Client: The target is the Cthe-2314-like HEPN domain-containing protein from the Parcubacteria group.

Target sequence: MQKKLNNKTLTPKQLESKIWKRLKRIDKLNFLESYAVFMGKVQIIEMALKNILINKYKYEEDRIEKWTLDGLIRELKRLKLRGDFTSLLEELKDYRNYIAHDLLADYALMKKLFGTKADRLSWKRLRQGLFIVEKTIQVHDFLMENTNAKT

Starting minibinder: HLPFLESATPEELREALEKALRLLRKYRDKFKKKDVVDEQKRVLEAALAEGGKEALRQAGADFEIFVLSQFGQIDSDDVDWDEMAAVIQGQ

A model of the two together, with the target as the first chain:
Amino acid sequence: MQKKLNNKTLTPKQLESKIWKRLKRIDKLNFLESYAVFMGKVQIIEMALKNILINKYKYEEDRIEKWTLDGLIRELKRLKLRGDFTSLLEELKDYRNYIAHDLLADYALMKKLFGTKADRLSWKRLRQGLFIVEKTIQVHDFLMENTNAKT
Amino acid sequence: HLPFLESATPEELREALEKALRLLRKYRDKFKKKDVVDEQKRVLEAALAEGGKEALRQAGADFEIFVLSQFGQIDSDDVDWDEMAAVIQGQ
Repeated sequence: MQKKLNNKTLTPKQLESKIWKRLKRIDKLNFLESYAVFMGKVQIIEMALKNILINKYKYEEDRIEKWTLDGLIRELKRLKLRGDFTSLLEELKDYRNYIAHDLLADYALMKKLFGTKADRLSWKRLRQGLFIVEKTIQVHDFLMENTNAKT
Repeated sequence: HLPFLESATPEELREALEKALRLLRKYRDKFKKKDVVDEQKRVLEAALAEGGKEALRQAGADFEIFVLSQFGQIDSDDVDWDEMAAVIQGQ
């Protein structure tokens, strides 16, 4: 019988492996489908950050309903949420800004100039974004589980 | 949820947190955002000064969150993250 009831301790290697395992589930998606997954997971993070503001800091939903990742991060930093998590959120923001605003245009230009070599670079950048957004989700969940319930 | 942090004596926790502090000092210059490292150092120092088992245990949990949030960031590629994680596993 399983005496090892605690599989919730994560090392960096275990977390990294868990993230890549989850990313393997979408390996059959094409580039645009994978792009949409990234953007959808950023929206999940935005919702999670809004919930922190509402539940922990008692913000009214109407006040923050239309805030984006940038505004949510800025406010959590002003409220002095721990810097290790907000620095991860800033890394995610940098990937989101590149992927949302520049990636597709860069890919089209690079494809025209370098052919199929552009595929590898553009996929690498998107996969790194997918890794970072999934890492952010996992760290957020770990933080919420280990904040007020753990003394 | 960390089995070592739950079962360790206050002295084992103190030794682990002192090792964590030494690693944060060792690797500080490998981080782009040094203020984040300094914040974690202050958390560990405060817990060691207080010395109570619960304060020590909570600082260990905070250190694990720091490690999980910071590994793999661009300016930390020379940090041995397995070494960092081993501290709060009692190794």

Consultant: The structures here are modeled rather than measured, so every effect on binding is a prediction.

Client: The first round is V36→Y. In the binder's second helix, V36 rests against target G83 and D84. Does predicted binding rise?

Consultant: No, it falls. Tyrosine keeps target G83 but trades D84 for S87, and binder E64 loses its hydrogen bond to the target's L10 backbone. The ring may be too bulky for a spot where valine fits closely.

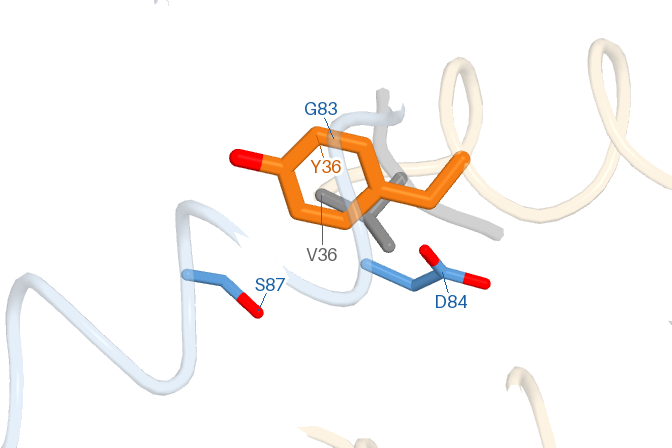
V36→Y beside target G83, D84 and S87, with the old side chain gray, the new one orange and target residues blue. In every panel, a dashed line is a polar contact in that particular model; some don't hold up in repeat predictions, and the text doesn't count them.

Client: What happens to binding with I65→N + Q70→R, both in helix 3? I65 touches target R82, F142 and L143, while Q70 hydrogen-bonds to target S87 and the D84 backbone.

Consultant: It probably deteriorates sharply, and the complex cannot be modeled reliably. Asparagine puts a polar group against hydrophobic residues, and the longer arginine may not reproduce glutamine's hydrogen bonds. Either could be responsible.

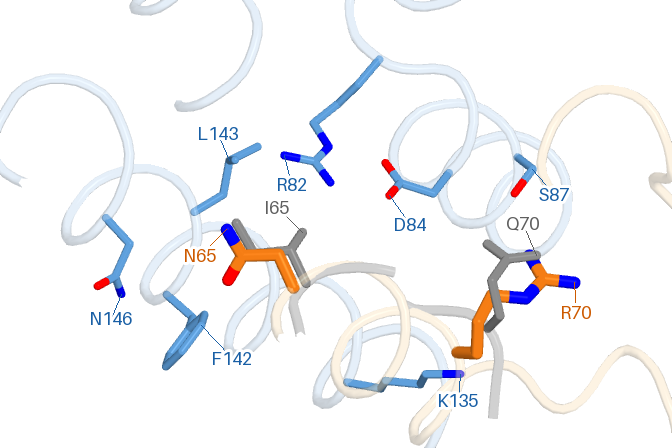
I65→N + Q70→R overlaid on the earlier pose, near target R82, D84, S87, F142 and L143.

Client: What happens to affinity with L2→M? L2 lies in the binder's opening loop, with no consistent target contact.

Consultant: Predicted affinity holds steady. Methionine and its neighbor P3 now touch target T9, but contacts from a loose end probably add little. The starting design remains the current lead.

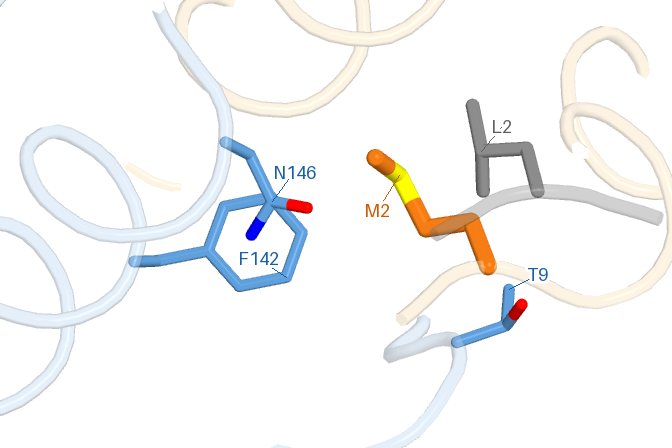
L2→M with target T9, F142 and N146.

Client: Does V36→Y + W81→V improve on the current lead? V36 meets target G83 and D84, and W81, in helix 4, lies against target P12.

Consultant: No, predicted binding declines, and the binder's placement becomes uncertain. Shrinking tryptophan could remove support near target P12, but V36→Y is already unfavorable alone, so the effect of W81→V is unclear.

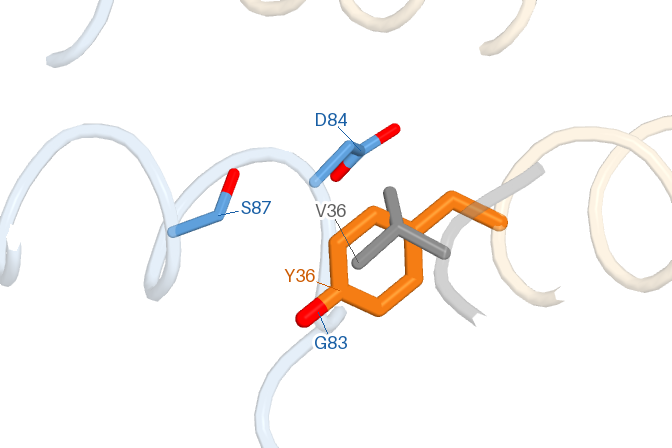
V36→Y with target G83, D84 and S87.

Client: Does binding rise after Q73→D? This binder loop residue touches target E91.

Consultant: No, it is predicted to stay flat. Aspartate has no lasting target contact, as might be expected of a short acidic side chain near a glutamate. The original contact seems dispensable.

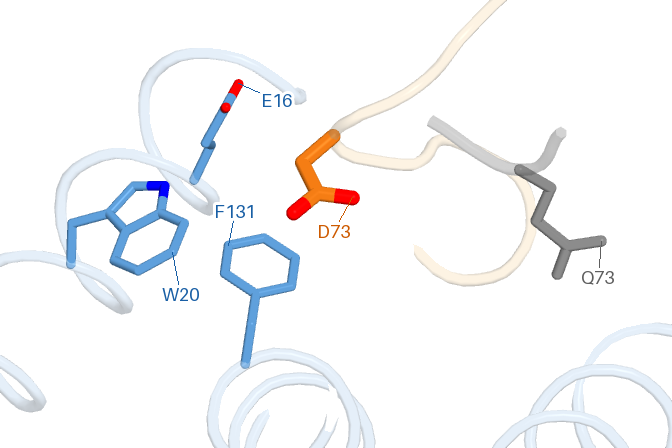
Q73→D with the old binder overlaid on the new pose, showing target E16, W20 and F131.

Client: How does binding respond to L68→Q + S69→T, in helix 3? L68 nestles against target L10, L15 and F142. S69 touches target D84, and its backbone hydrogen-bonds to target K135.

Consultant: It probably deteriorates, and no dependable arrangement emerges. Glutamine is a poor chemical match for that hydrophobic patch, and threonine's branch may crowd the site or strain the helix. This pair cannot separate those explanations.

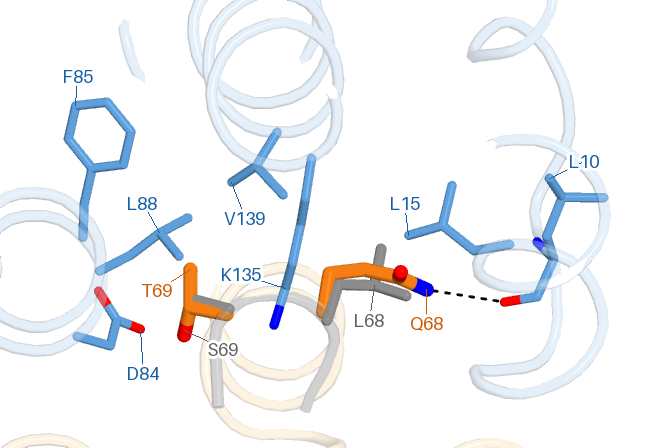
L68→Q + S69→T with target L10, L15, D84 and K135.

Client: What happens to affinity with H1→D + A85→S? H1, at the binder's tip, has no regular partner, while A85, in helix 4, touches target T11 and P12.

Consultant: Predicted affinity rises, and this becomes the current lead. D1 only grazes target N6, K8 and T9, while S85 retains P12. Elsewhere, binder L2 reaches target F142, and binder Q58 touches target T147 and hydrogen-bonds to the N146 backbone. An acidic tip may suit the nearby lysine, or the binder may settle differently, but neither mutation can be credited alone.

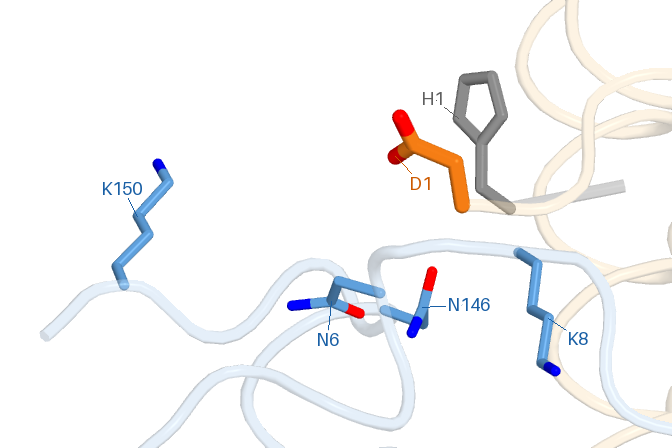
H1→D with target N6, K8, N146 and K150.

Client: Does L68→Y + Q89→Y bind better than the new lead? Here L68 contacts target P12, L15 and F142, and Q89, in helix 4, contacts target T9.

Consultant: No, predicted binding declines steeply. Both tyrosines hydrogen-bond to the target backbone, Y68 at L10 and Y89 at L10 and T11. However, binder L2 and Q58 lose the contacts they had just gained. The added bulk may shift the binder, though either ring could be the cause. New hydrogen bonds do not guarantee a better design.

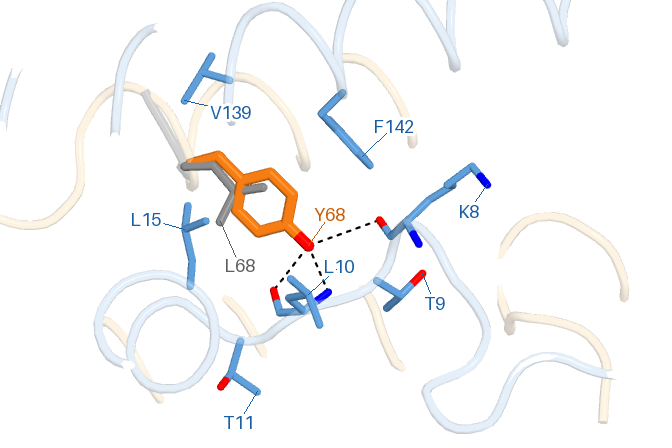
L68→Y with target T9, L10, T11, L15 and F142.

Client: Does binding rise after E64→L? E64, in helix 3, leans on target F142.

Consultant: No, it stays flat in the prediction. Leucine also touches target F142, while binder Q73 loses a hydrogen bond to target E91. Glutamate's carbon chain may already supply what contact this position offers.

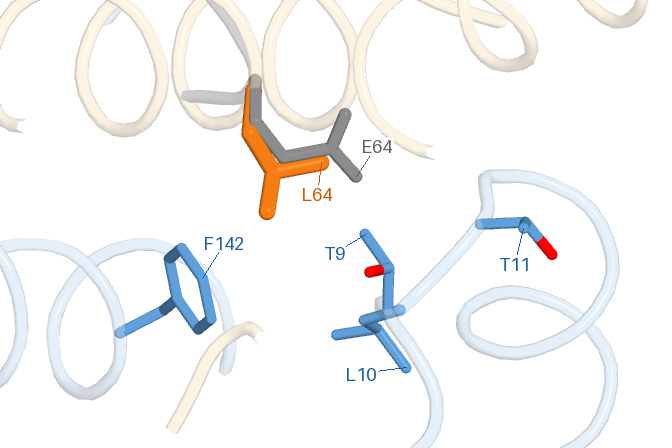
E64→L with target T9, L10, T11 and F142.

Client: What happens to binding with K33→P? This binder loop lysine only skims target S87 and E90.

Consultant: It probably deteriorates severely, leaving no trustworthy model of the complex. Such faint contacts cannot explain that. Proline restricts the backbone and lacks an amide hydrogen, so it may distort the loop leading into helix 2.

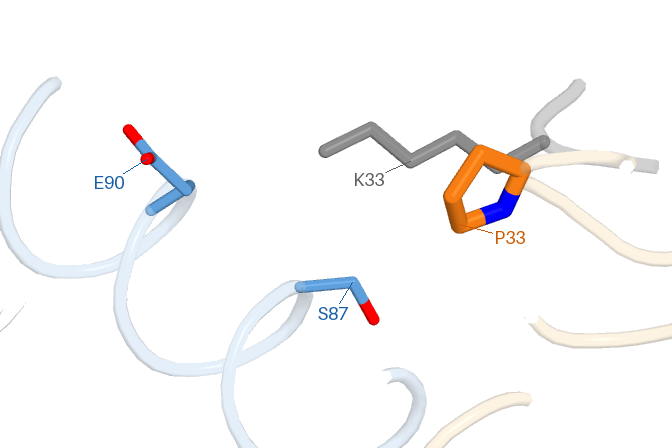
K33→P overlaid on the earlier pose, beside target S87 and E90.

Client: What happens to affinity with I65→F? In helix 3, I65 still meets target R82, F142 and L143.

Consultant: Predicted affinity rises, making this the current lead. Phenylalanine keeps those partners and also reaches target D84, F85 and V139, so it likely fills a largely hydrophobic pocket more completely than isoleucine. Binder R57 gains a hydrogen bond to target N148, and binder E64 regains its bond to the target's L10 backbone, although the earlier L2 and Q58 contacts go.

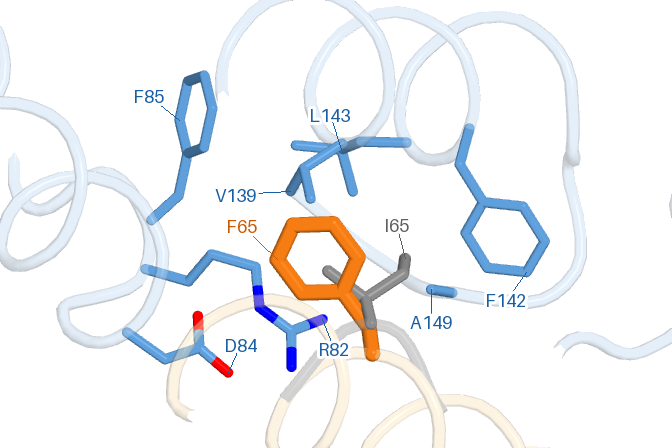
I65→F among target R82, D84, F85, V139, F142 and L143.

Client: Is F71→H an improvement on that lead? F71, in the loop after helix 3, lies against target P12, L15, E16 and K135, and its backbone hydrogen-bonds to K135.

Consultant: No, predicted binding declines. Histidine keeps the backbone bond and adds a hydrogen bond to target E16, but gives up the snug fit against L15 and K135. The polar gain apparently does not repay the lost hydrophobic contact.

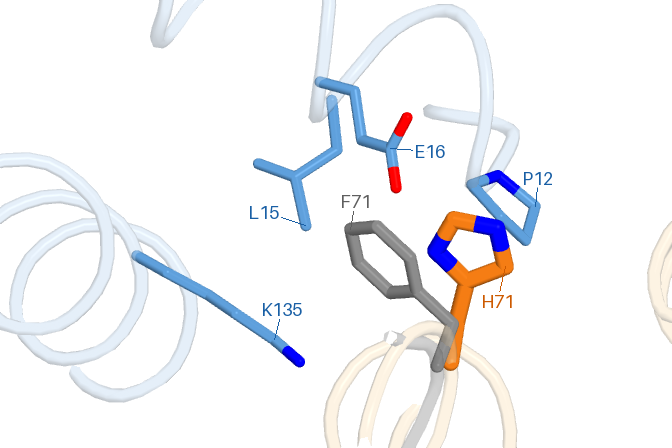
F71→H with target P12, L15, E16 and K135.

Client: Does binding rise after V67→L? V67, in helix 3, touches target P12.

Consultant: No, it is expected to stay flat. Leucine meets the same proline and finds no new partner, so either side chain seems adequate. Binder R57 and Q58 lose their hydrogen bonds to target N148, suggesting that these are not essential.

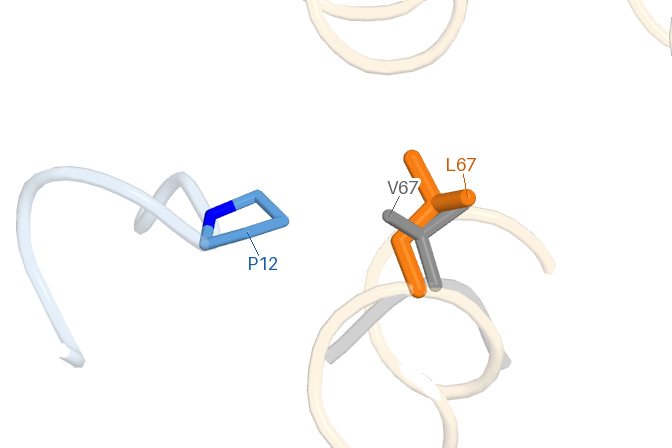
V67→L beside target P12.

Client: What happens to binding with F71→W? The phenylalanine is again the one against target P12, L15, E16 and K135.

Consultant: It probably deteriorates. Tryptophan retains all those partners and adds target F131. The binder's bonds to target N148 vanish, but they also do with V67→L, so the contacts offer no clear explanation. Taken with histidine, this suggests a site suited to phenylalanine's size and nonpolar ring.

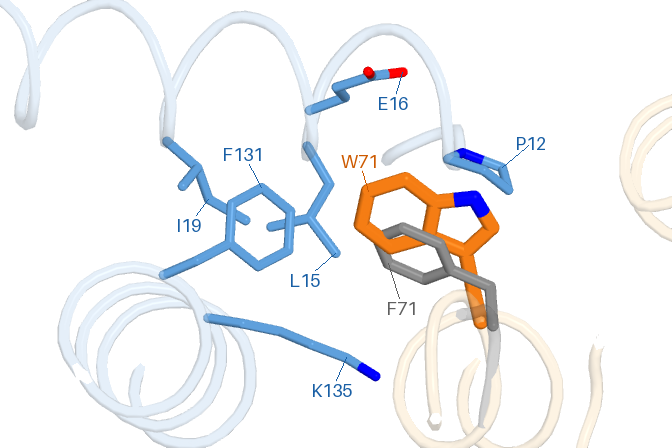
F71→W with target P12, L15, E16, F131 and K135.

Client: What happens to affinity with I74→N? This binder loop residue lightly brushes target E91 and Y95.

Consultant: Predicted affinity falls. Asparagine keeps only a faint contact with target E91, and the binder's hydrogen bonds to target N148 and L10 disappear. Isoleucine's direct contribution looks small, so it may instead help shape the loop that carries F71.

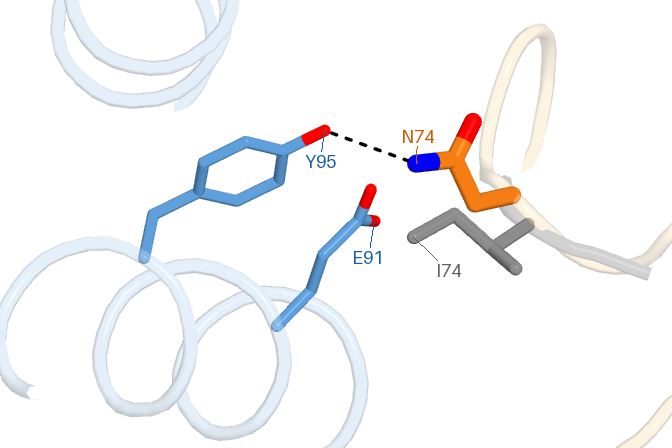
I74→N with target E91 and Y95.

Client: Does D62→Y improve on the current lead? D62, in helix 3, forms a salt bridge and a backbone hydrogen bond with target R82, and also bonds to the target's K150 backbone.

Consultant: No, predicted binding is on a par. Tyrosine loses the salt bridge and the K150 bond, but keeps the backbone bond to R82 and rests against target R82 and T151. That contact may offset the lost charge pairing. The lead is unchanged.

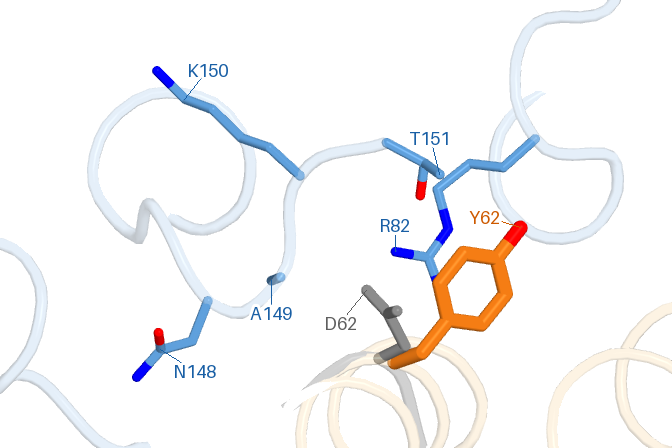
D62→Y with target R82, N148, K150 and T151.

Client: Which design comes out best overall?

Consultant: The one carrying H1→D + I65→F + A85→S. It is predicted to bind far better than the start, and its interface is modeled with confidence.

Final sequence: DLPFLESATPEELREALEKALRLLRKYRDKFKKKDVVDEQKRVLEAALAEGGKEALRQAGADFEFFVLSQFGQIDSDDVDWDEMSAVIQGQ

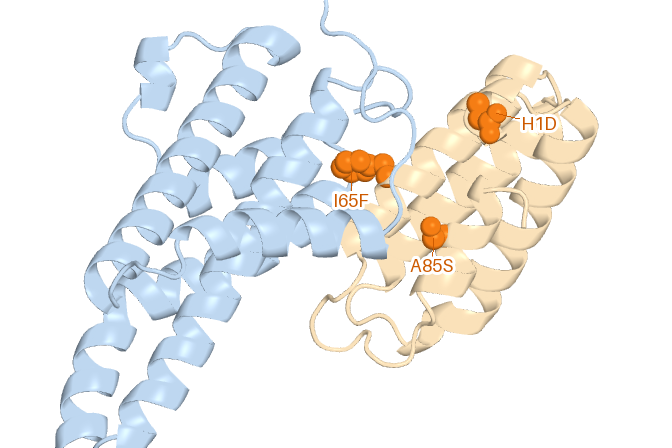
The final complex, with the target pale blue, the binder pale orange and side chains that differ from the start as orange spheres.

Client: What does this target want from a binder?

Consultant: The predictions favor a hydrophobic core presented by binder helix 3 and the following loop. Phenylalanine at 65 fills the pocket around target F85, V139, F142 and L143, and is the only improvement traceable to a single mutation. Leucine at 68 covers target L10, L15 and F142, while phenylalanine at 71 suits target P12, L15 and K135 better than histidine or tryptophan.

Around that core, the favored design keeps a compact V36 against target G83 and D84, with binder S69 and Q70 hydrogen-bonding to target K135 and D84. Binder D1 and S85 are supported only as a pair. Positions 2, 62, 64, 67 and 73 tolerate the replacements tried, without predicted gain.

The predictions argue against proline at 33, tyrosine at 36 and asparagine at 74. Polar replacements at 65 or 68 and tyrosines at 68 and 89 also look risky, though that evidence comes only from paired mutations.